Scientist: The target is a guanylate cyclase from Nostoc: MLSPELLAKAFPFHFAFSRNREIVQTGEVLERISPEPLVGKLIEQHFQINRPKILIDFDAISKQPRALFILEFLHNGMQLKGQMMYQPEEEVIFFLGSPWITDTTSLAPLGIKLK

The starting nanobody is: EVQLVESGGGLVQAGGSLRLSCAASGFTFSIFAFTWYRQAPGKEREWVAAINRDGSAIYADSVKGRFTISRDNSKNTVYLQMNSLKPEDTAVYYCNVLYVPSADDIYDYWGQGTQVTVSS

Backbone model:
Amino acid sequence: MLSPELLAKAFPFHFAFSRNREIVQTGEVLERISPEPLVGKLIEQHFQINRPKILIDFDAISKQPRALFILEFLHNGMQLKGQMMYQPEEEVIFFLGSPWITDTTSLAPLGIKLK
Amino acid sequence: EVQLVESGGGLVQAGGSLRLSCAASGFTFSIFAFTWYRQAPGKEREWVAAINRDGSAIYADSVKGRFTISRDNSKNTVYLQMNSLKPEDTAVYYCNVLYVPSADDIYDYWGQGTQVTVSS
Repeated sequence: MLSPELLAKAFPFHFAFSRNREIVQTGEVLERISPEPLVGKLIEQHFQINRPKILIDFDAISKQPRALFILEFLHNGMQLKGQMMYQPEEEVIFFLGSPWITDTTSLAPLGIKLK
Repeated sequence: EVQLVESGGGLVQAGGSLRLSCAASGFTFSIFAFTWYRQAPGKEREWVAAINRDGSAIYADSVKGRFTISRDNSKNTVYLQMNSLKPEDTAVYYCNVLYVPSADDIYDYWGQGTQVTVSS
């Protein structure tokens, strides 16, 4: 299994959650851009599932291993595209997501880049 | 040129209300989420509320139930309705857009801020 440190760098926008929808782990960039710590919070406090149209429920999500999920990070509206990977030994689901850009007008907001 | 201009701040008695506005220009307003932050003198900037493109909103615990964030895409404006104001709400309030197309491309836009002062 990849170490949490390597996973956080390889999938900087990932997160993992428990059966109770509690976030237990996040990628490096997702943590950096969040206005408050995500670990310990509930998924629905910070994310919504835009596709597929299913409840934020561990068992419902775990039955969708091949589906492509589109999530939205509510703080900044960033859409994330990825898969939900159930890990039965740890009783967690990993969302291995990356930014999803749907509108070419995103090229217009050029400005000071954060380092 | 991306611009965010806050307005509506002022002096108000505790228990009162204010509505802040953030007028946005230079980009496609309707596809972005917006965030309010605040900063009191000598303190770090604090997240207050965010509203996504479909109008779903989230709030910091310190303002939940008292503040309401909203948006009007026809006016390219975001609002923060602040009710039941307390002296600890005294701060400069900033409108923010954070655009993250990739791990290496994080773009951060801020307005100049509007002062809110809540007297006891």

Colleague: Nothing here is measured in a lab; every structure and outcome is a computed prediction.

Scientist: Numbering sequentially, the first round changes the binder's CDR3 leucine 98 to glutamine. The leucine rests against target Asn76. Would this be a stronger or a weaker candidate?

Colleague: Far stronger, by prediction, and it becomes the baseline. Gln98 keeps that contact and adds a hydrogen bond, while binder Ile106 meets target Ile33. An amide probably suits the polar asparagine better than a hydrocarbon does.

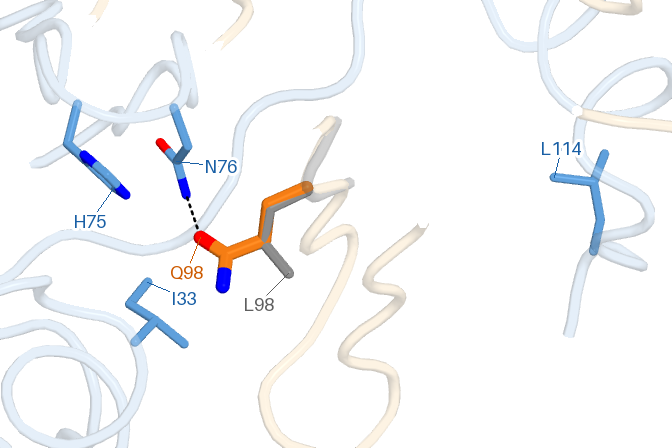
Leucine 98 to glutamine near target Asn76 and Ile33, with the old side chain gray, the new orange and target residues blue. Here and below, any dashes link polar atoms that lie close in one sampled model; the text follows the consensus of the predictions, so the two can differ.

Scientist: Next in CDR3 come tyrosine 99 to isoleucine and proline 101 to leucine. The tyrosine contacts target Leu107, Leu110 and Ile112; the proline grazes target Pro99 and Ile101. Which way does binding move?

Colleague: Upward, in the prediction, so both join the baseline. Ile99 keeps target Leu110 and Ile112, and Leu101 settles against target Ile101. Aliphatic side chains may fit this hydrophobic patch better, though either replacement could be responsible.

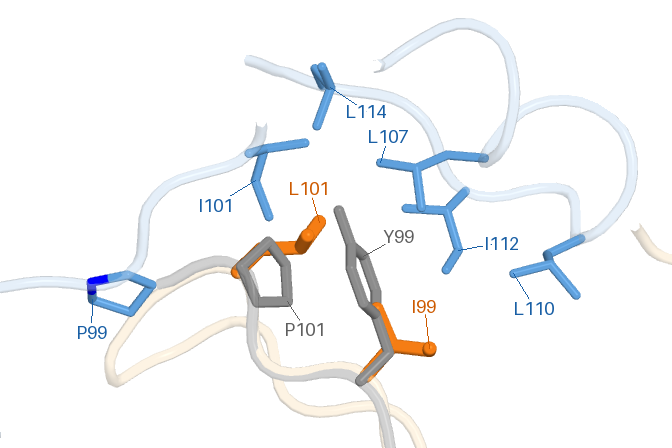
Tyrosine 99 to isoleucine and proline 101 to leucine, with target Ile101, Leu110 and Ile112.

Scientist: Take valine 100 to leucine and tyrosine 109 to methionine. The valine touches target Phe13 and Met78; the tyrosine hydrogen-bonds to target Leu110's backbone. Is the complex more or less stable?

Colleague: Less stable, as modelled, so neither stays. Leu100 additionally reaches target Ile33, while Met109 touches Leu110 without the hydrogen bond. The contacts don't settle which replacement hurts.

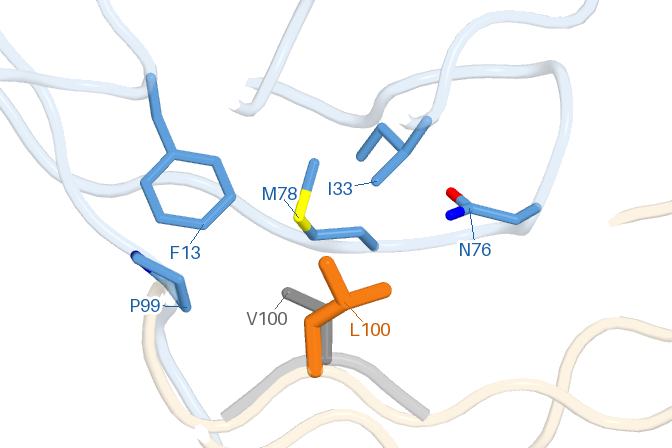
Valine 100 to leucine, with target Phe13, Ile33 and Met78.

Scientist: What about CDR2 asparagine 52 to tryptophan, with valine 100 to glycine? The asparagine hydrogen-bonds to target Glu72, and the valine sits on Phe13 and Met78. Stronger or weaker?

Colleague: Far weaker, the prediction says, and both are dropped. The binder can't be placed reliably, so new contacts are unknown. Tryptophan may crowd a polar site, and glycine removes a hydrophobic side chain.

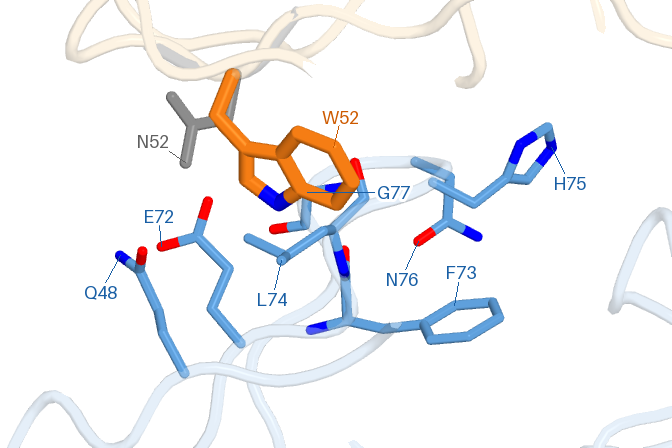
Asparagine 52 to tryptophan, laid onto the earlier design's pose near target Glu72.

Scientist: Now CDR2 isoleucine 58 to tyrosine, and leucine 101 to isoleucine. The former lies on target Leu74 and His75, the latter on target Ile101. Where does binding go?

Colleague: Predicted binding falls, so the baseline stands. Tyr58 hydrogen-bonds to target Gln48 but loses His75, as does binder Ala50. The binder's new Ile101 adds target Ile112 and Leu114. Poorer packing around His75 may outweigh those gains.

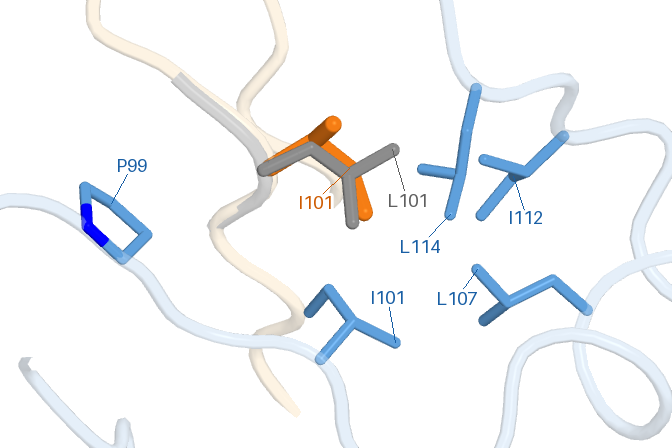
Leucine 101 to isoleucine, with target Ile101, Ile112 and Leu114.

Scientist: In CDR1, isoleucine 31 to glutamine replaces a residue touching target Ser106. Does stability change?

Colleague: The modelled complex is about equally stable, and the baseline stays. Gln31 still touches Ser106, suggesting a tolerant position. A salt bridge appears between binder Arg53 and target Glu72 without evident benefit.

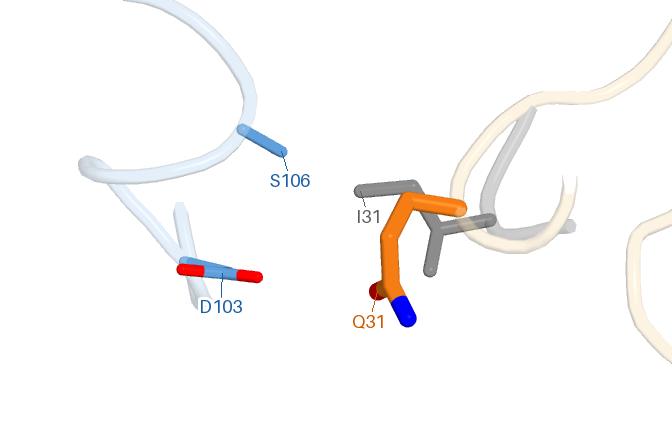
Isoleucine 31 to glutamine, with target Asp103 and Ser106.

Scientist: Then CDR2 arginine 53 to serine, with glutamine 98 to leucine. The arginine brushes target Glu72, Gly77 and Gln79; the glutamine hydrogen-bonds to Asn76. A stronger or a weaker candidate?

Colleague: Much weaker, by prediction; neither is kept. Ser53 makes no lasting contact, Leu98 merely rests on Asn76, and binder Ile99 and Tyr109 lose their hold around target Leu110. Given the first round, the missing amide is the likelier cause.

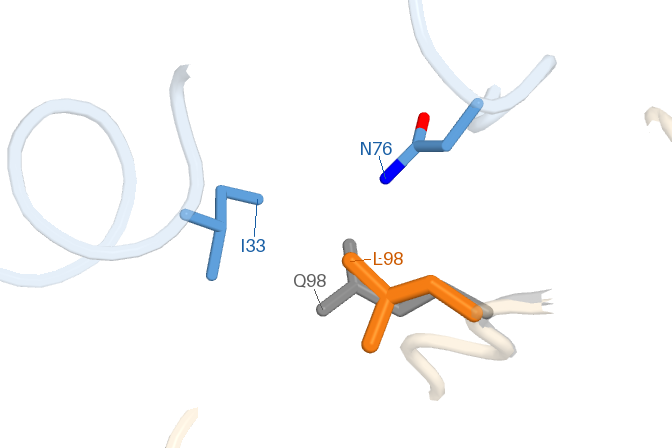
Glutamine 98 to leucine, with target Ile33 and Asn76.

Scientist: CDR1 phenylalanine 32 to asparagine removes a ring lying against target Leu110. Which direction does binding move?

Colleague: Nowhere; the prediction stays flat, and so the baseline remains. Asn32 has no consistent partner, which suggests the ring contributes little.

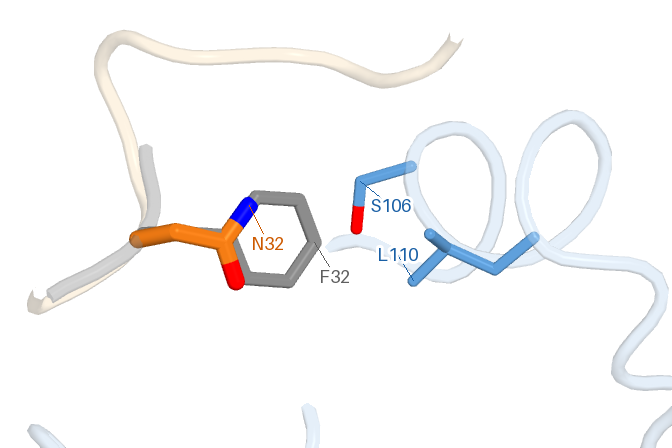
Phenylalanine 32 to asparagine, with target Ser106 and Leu110.

Scientist: Suppose we make CDR1 glycine 26 to arginine and valine 100 to asparagine. The glycine skims target Pro109; the valine contacts Phe13 and Met78. More or less stable?

Colleague: Less stable, as computed, and both are discarded. Arg26 only skims target Pro109 and Leu110. Asn100 keeps Met78 and hydrogen-bonds to Asn76, but loses Phe13. A polar group may suit that hydrophobic spot poorly, though its effect isn't isolated.

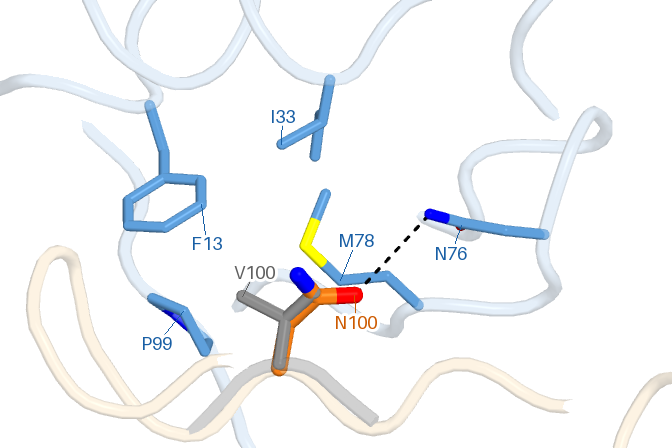
Valine 100 to asparagine, with target Phe13, Asn76 and Met78.

Scientist: How about isoleucine 99 to leucine, where the isoleucine contacts target Leu110 and Ile112? Stronger or weaker?

Colleague: Neither; it's predicted to be equivalent, so isoleucine stays. Leu99 shifts to target Leu107, perhaps trading one hydrophobic contact for another. Binder Tyr109 loses its hydrogen bond at no apparent cost.

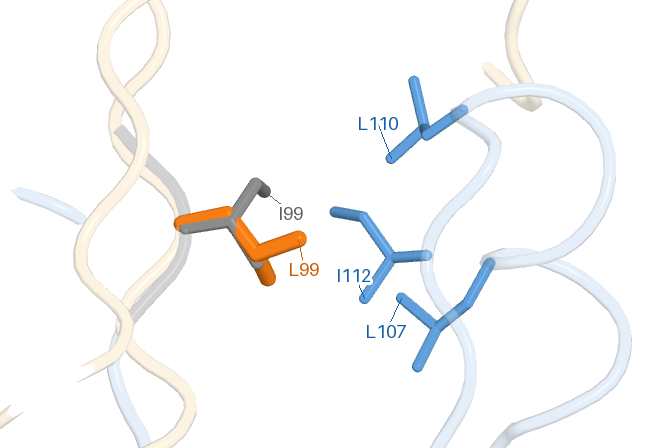
Isoleucine 99 to leucine, with target Leu107, Leu110 and Ile112.

Scientist: This round pairs arginine 53 to serine with glutamine 98 to isoleucine. Again, the arginine lightly touches the target around Glu72, and the glutamine bonds to Asn76. How does binding respond?

Colleague: It drops sharply in the prediction, leaving the baseline unchanged. Ser53 loses touch, and Ile98 contacts Asn76 but cannot hydrogen-bond to it. That again points to the amide, although losing the arginine may contribute.

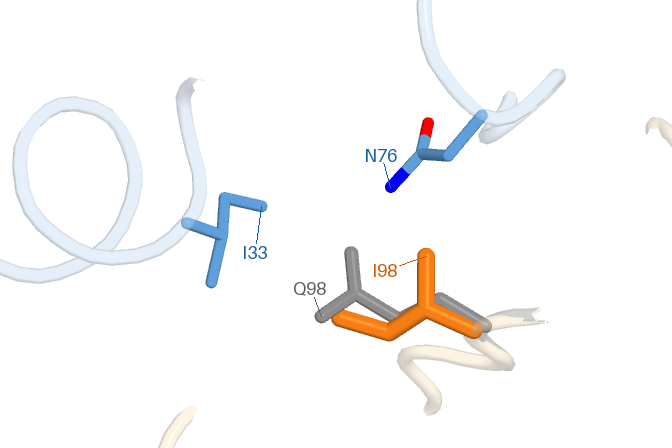
Glutamine 98 to isoleucine, with target Ile33 and Asn76.

Scientist: Consider CDR1 alanine 33 to glutamate and isoleucine 58 to leucine. The alanine touches target Asn76; the isoleucine, Leu74 and His75. Would the complex be more or less stable?

Colleague: Less stable, it's predicted, so neither carries forward. Leu58 keeps the same partners. Glu33 touches target Asn76 and Gly77 but puts negative charge near Glu72, making repulsion a plausible cause.

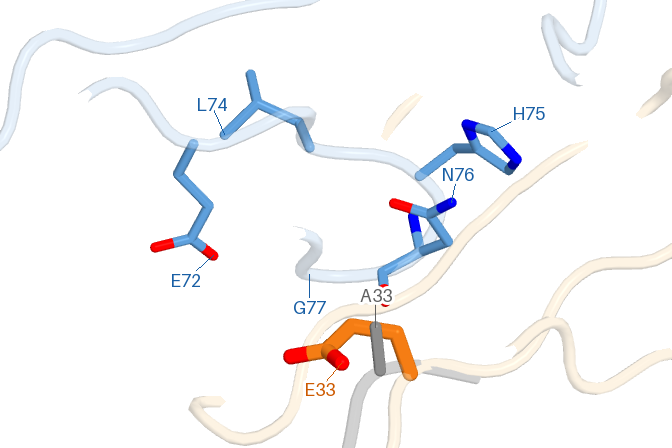
Alanine 33 to glutamate, with target Glu72, Asn76 and Gly77.

Scientist: CDR1 phenylalanine 27 to leucine replaces another ring on target Leu110. Is that a stronger or a weaker candidate?

Colleague: About equivalent, as modelled, and the baseline holds. Leu27 hardly reaches Leu110, and binder Ile99 and Tyr109 lose contacts there too. This patch seems to tolerate looser packing.

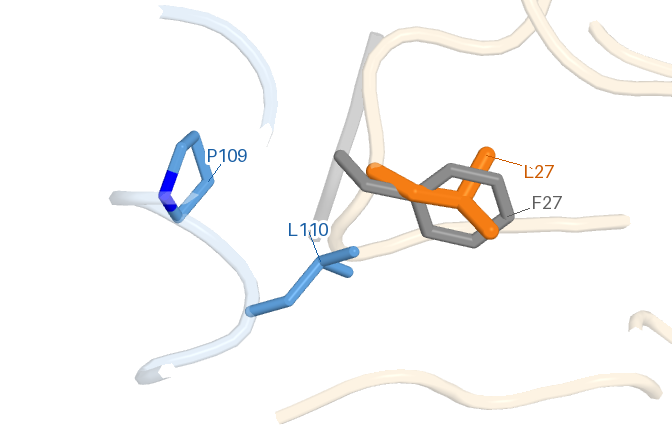
Phenylalanine 27 to leucine, with target Pro109 and Leu110.

Scientist: Next are phenylalanine 32 to arginine and CDR2 serine 56 to threonine. The ring sits on target Leu110, and the serine grazes target Gln48. Which way does binding go?

Colleague: Upward, by prediction, and both enter the baseline. Binder Arg32 hydrogen-bonds to target Ser106, and Thr56 rests on target Leu74. The arginine's reach or the threonine's methyl could explain it. The gain comes despite binder Asp54 approaching target Glu72.

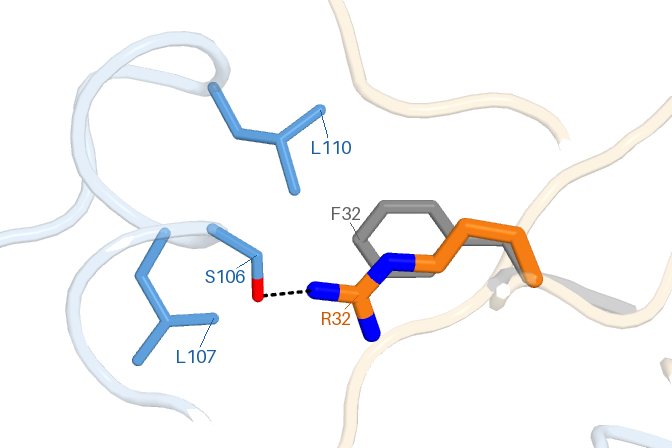
Phenylalanine 32 to arginine, with target Ser106, Leu107 and Leu110.

Scientist: And tyrosine 109 to tryptophan? The tyrosine lies against target Leu110 and bonds to its backbone. More or less stable?

Colleague: About equally stable in the model, so tyrosine stays. Trp109 loses the hydrogen bond but touches both Leu110 and Ile112; the broader ring may compensate.

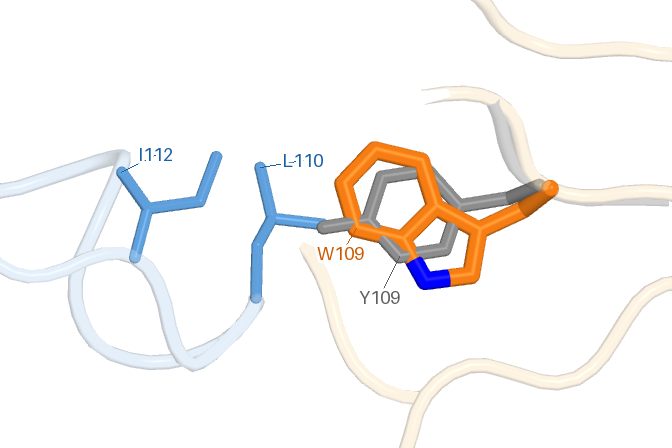
Tyrosine 109 to tryptophan, with target Leu110 and Ile112.

Scientist: Now phenylalanine 27 to leucine with isoleucine 99 to valine. Both old residues contact target Leu110, and the isoleucine also meets Ile112. Stronger or weaker?

Colleague: Neither, the prediction says, and they aren't adopted. Both smaller side chains only brush the patch, again suggesting that tight packing there is dispensable.

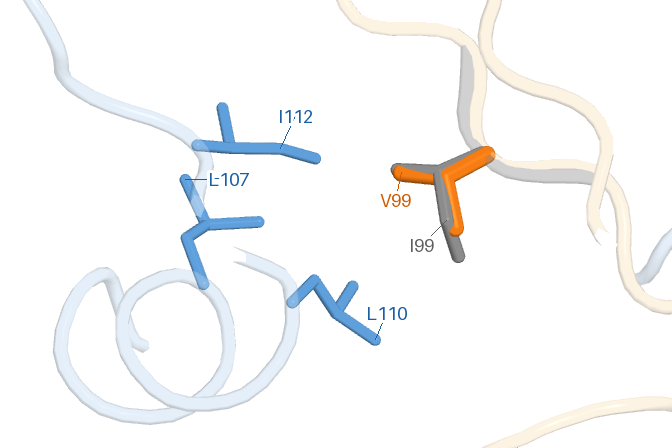
Isoleucine 99 to valine, with target Leu107, Leu110 and Ile112.

Scientist: Which design is best overall?

Colleague: The baseline carrying Arg32, Thr56, Gln98, Ile99 and Leu101, predicted to bind far better than the start, with a confidently modelled interface: EVQLVESGGGLVQAGGSLRLSCAASGFTFSIRAFTWYRQAPGKEREWVAAINRDGTAIYADSVKGRFTISRDNSKNTVYLQMNSLKPEDTAVYYCNVQIVLSADDIYDYWGQGTQVTVSS

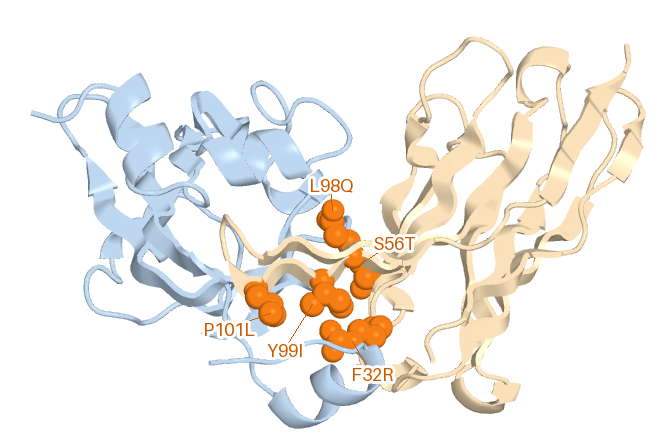
The whole final complex, target pale blue and binder pale orange, with side chains that differ from the start as orange spheres.

Scientist: So what does this target want from a binder?

Colleague: Most clearly, the predictions favor glutamine at binder position 98, hydrogen-bonding to target Asn76. Around it, they favor binder Val100 on target Phe13 and Met78, Ile58 on Leu74 and His75, Asn52 bonding to Glu72, and a small Ala33. Aliphatic residues at binder 99 and 101 suit the target's hydrophobic patch from Ile101 to Ile112. Binder Arg32 and Thr56 help as a pair, while positions 27, 31, 99 and 109 tolerate some variation.

The predictions argue against a hydrocarbon side chain at binder 98. Less certainly, because these replacements come in pairs, they disfavor an acid at 33, bulky rings at 52 or 58, and glycine, asparagine or leucine at 100.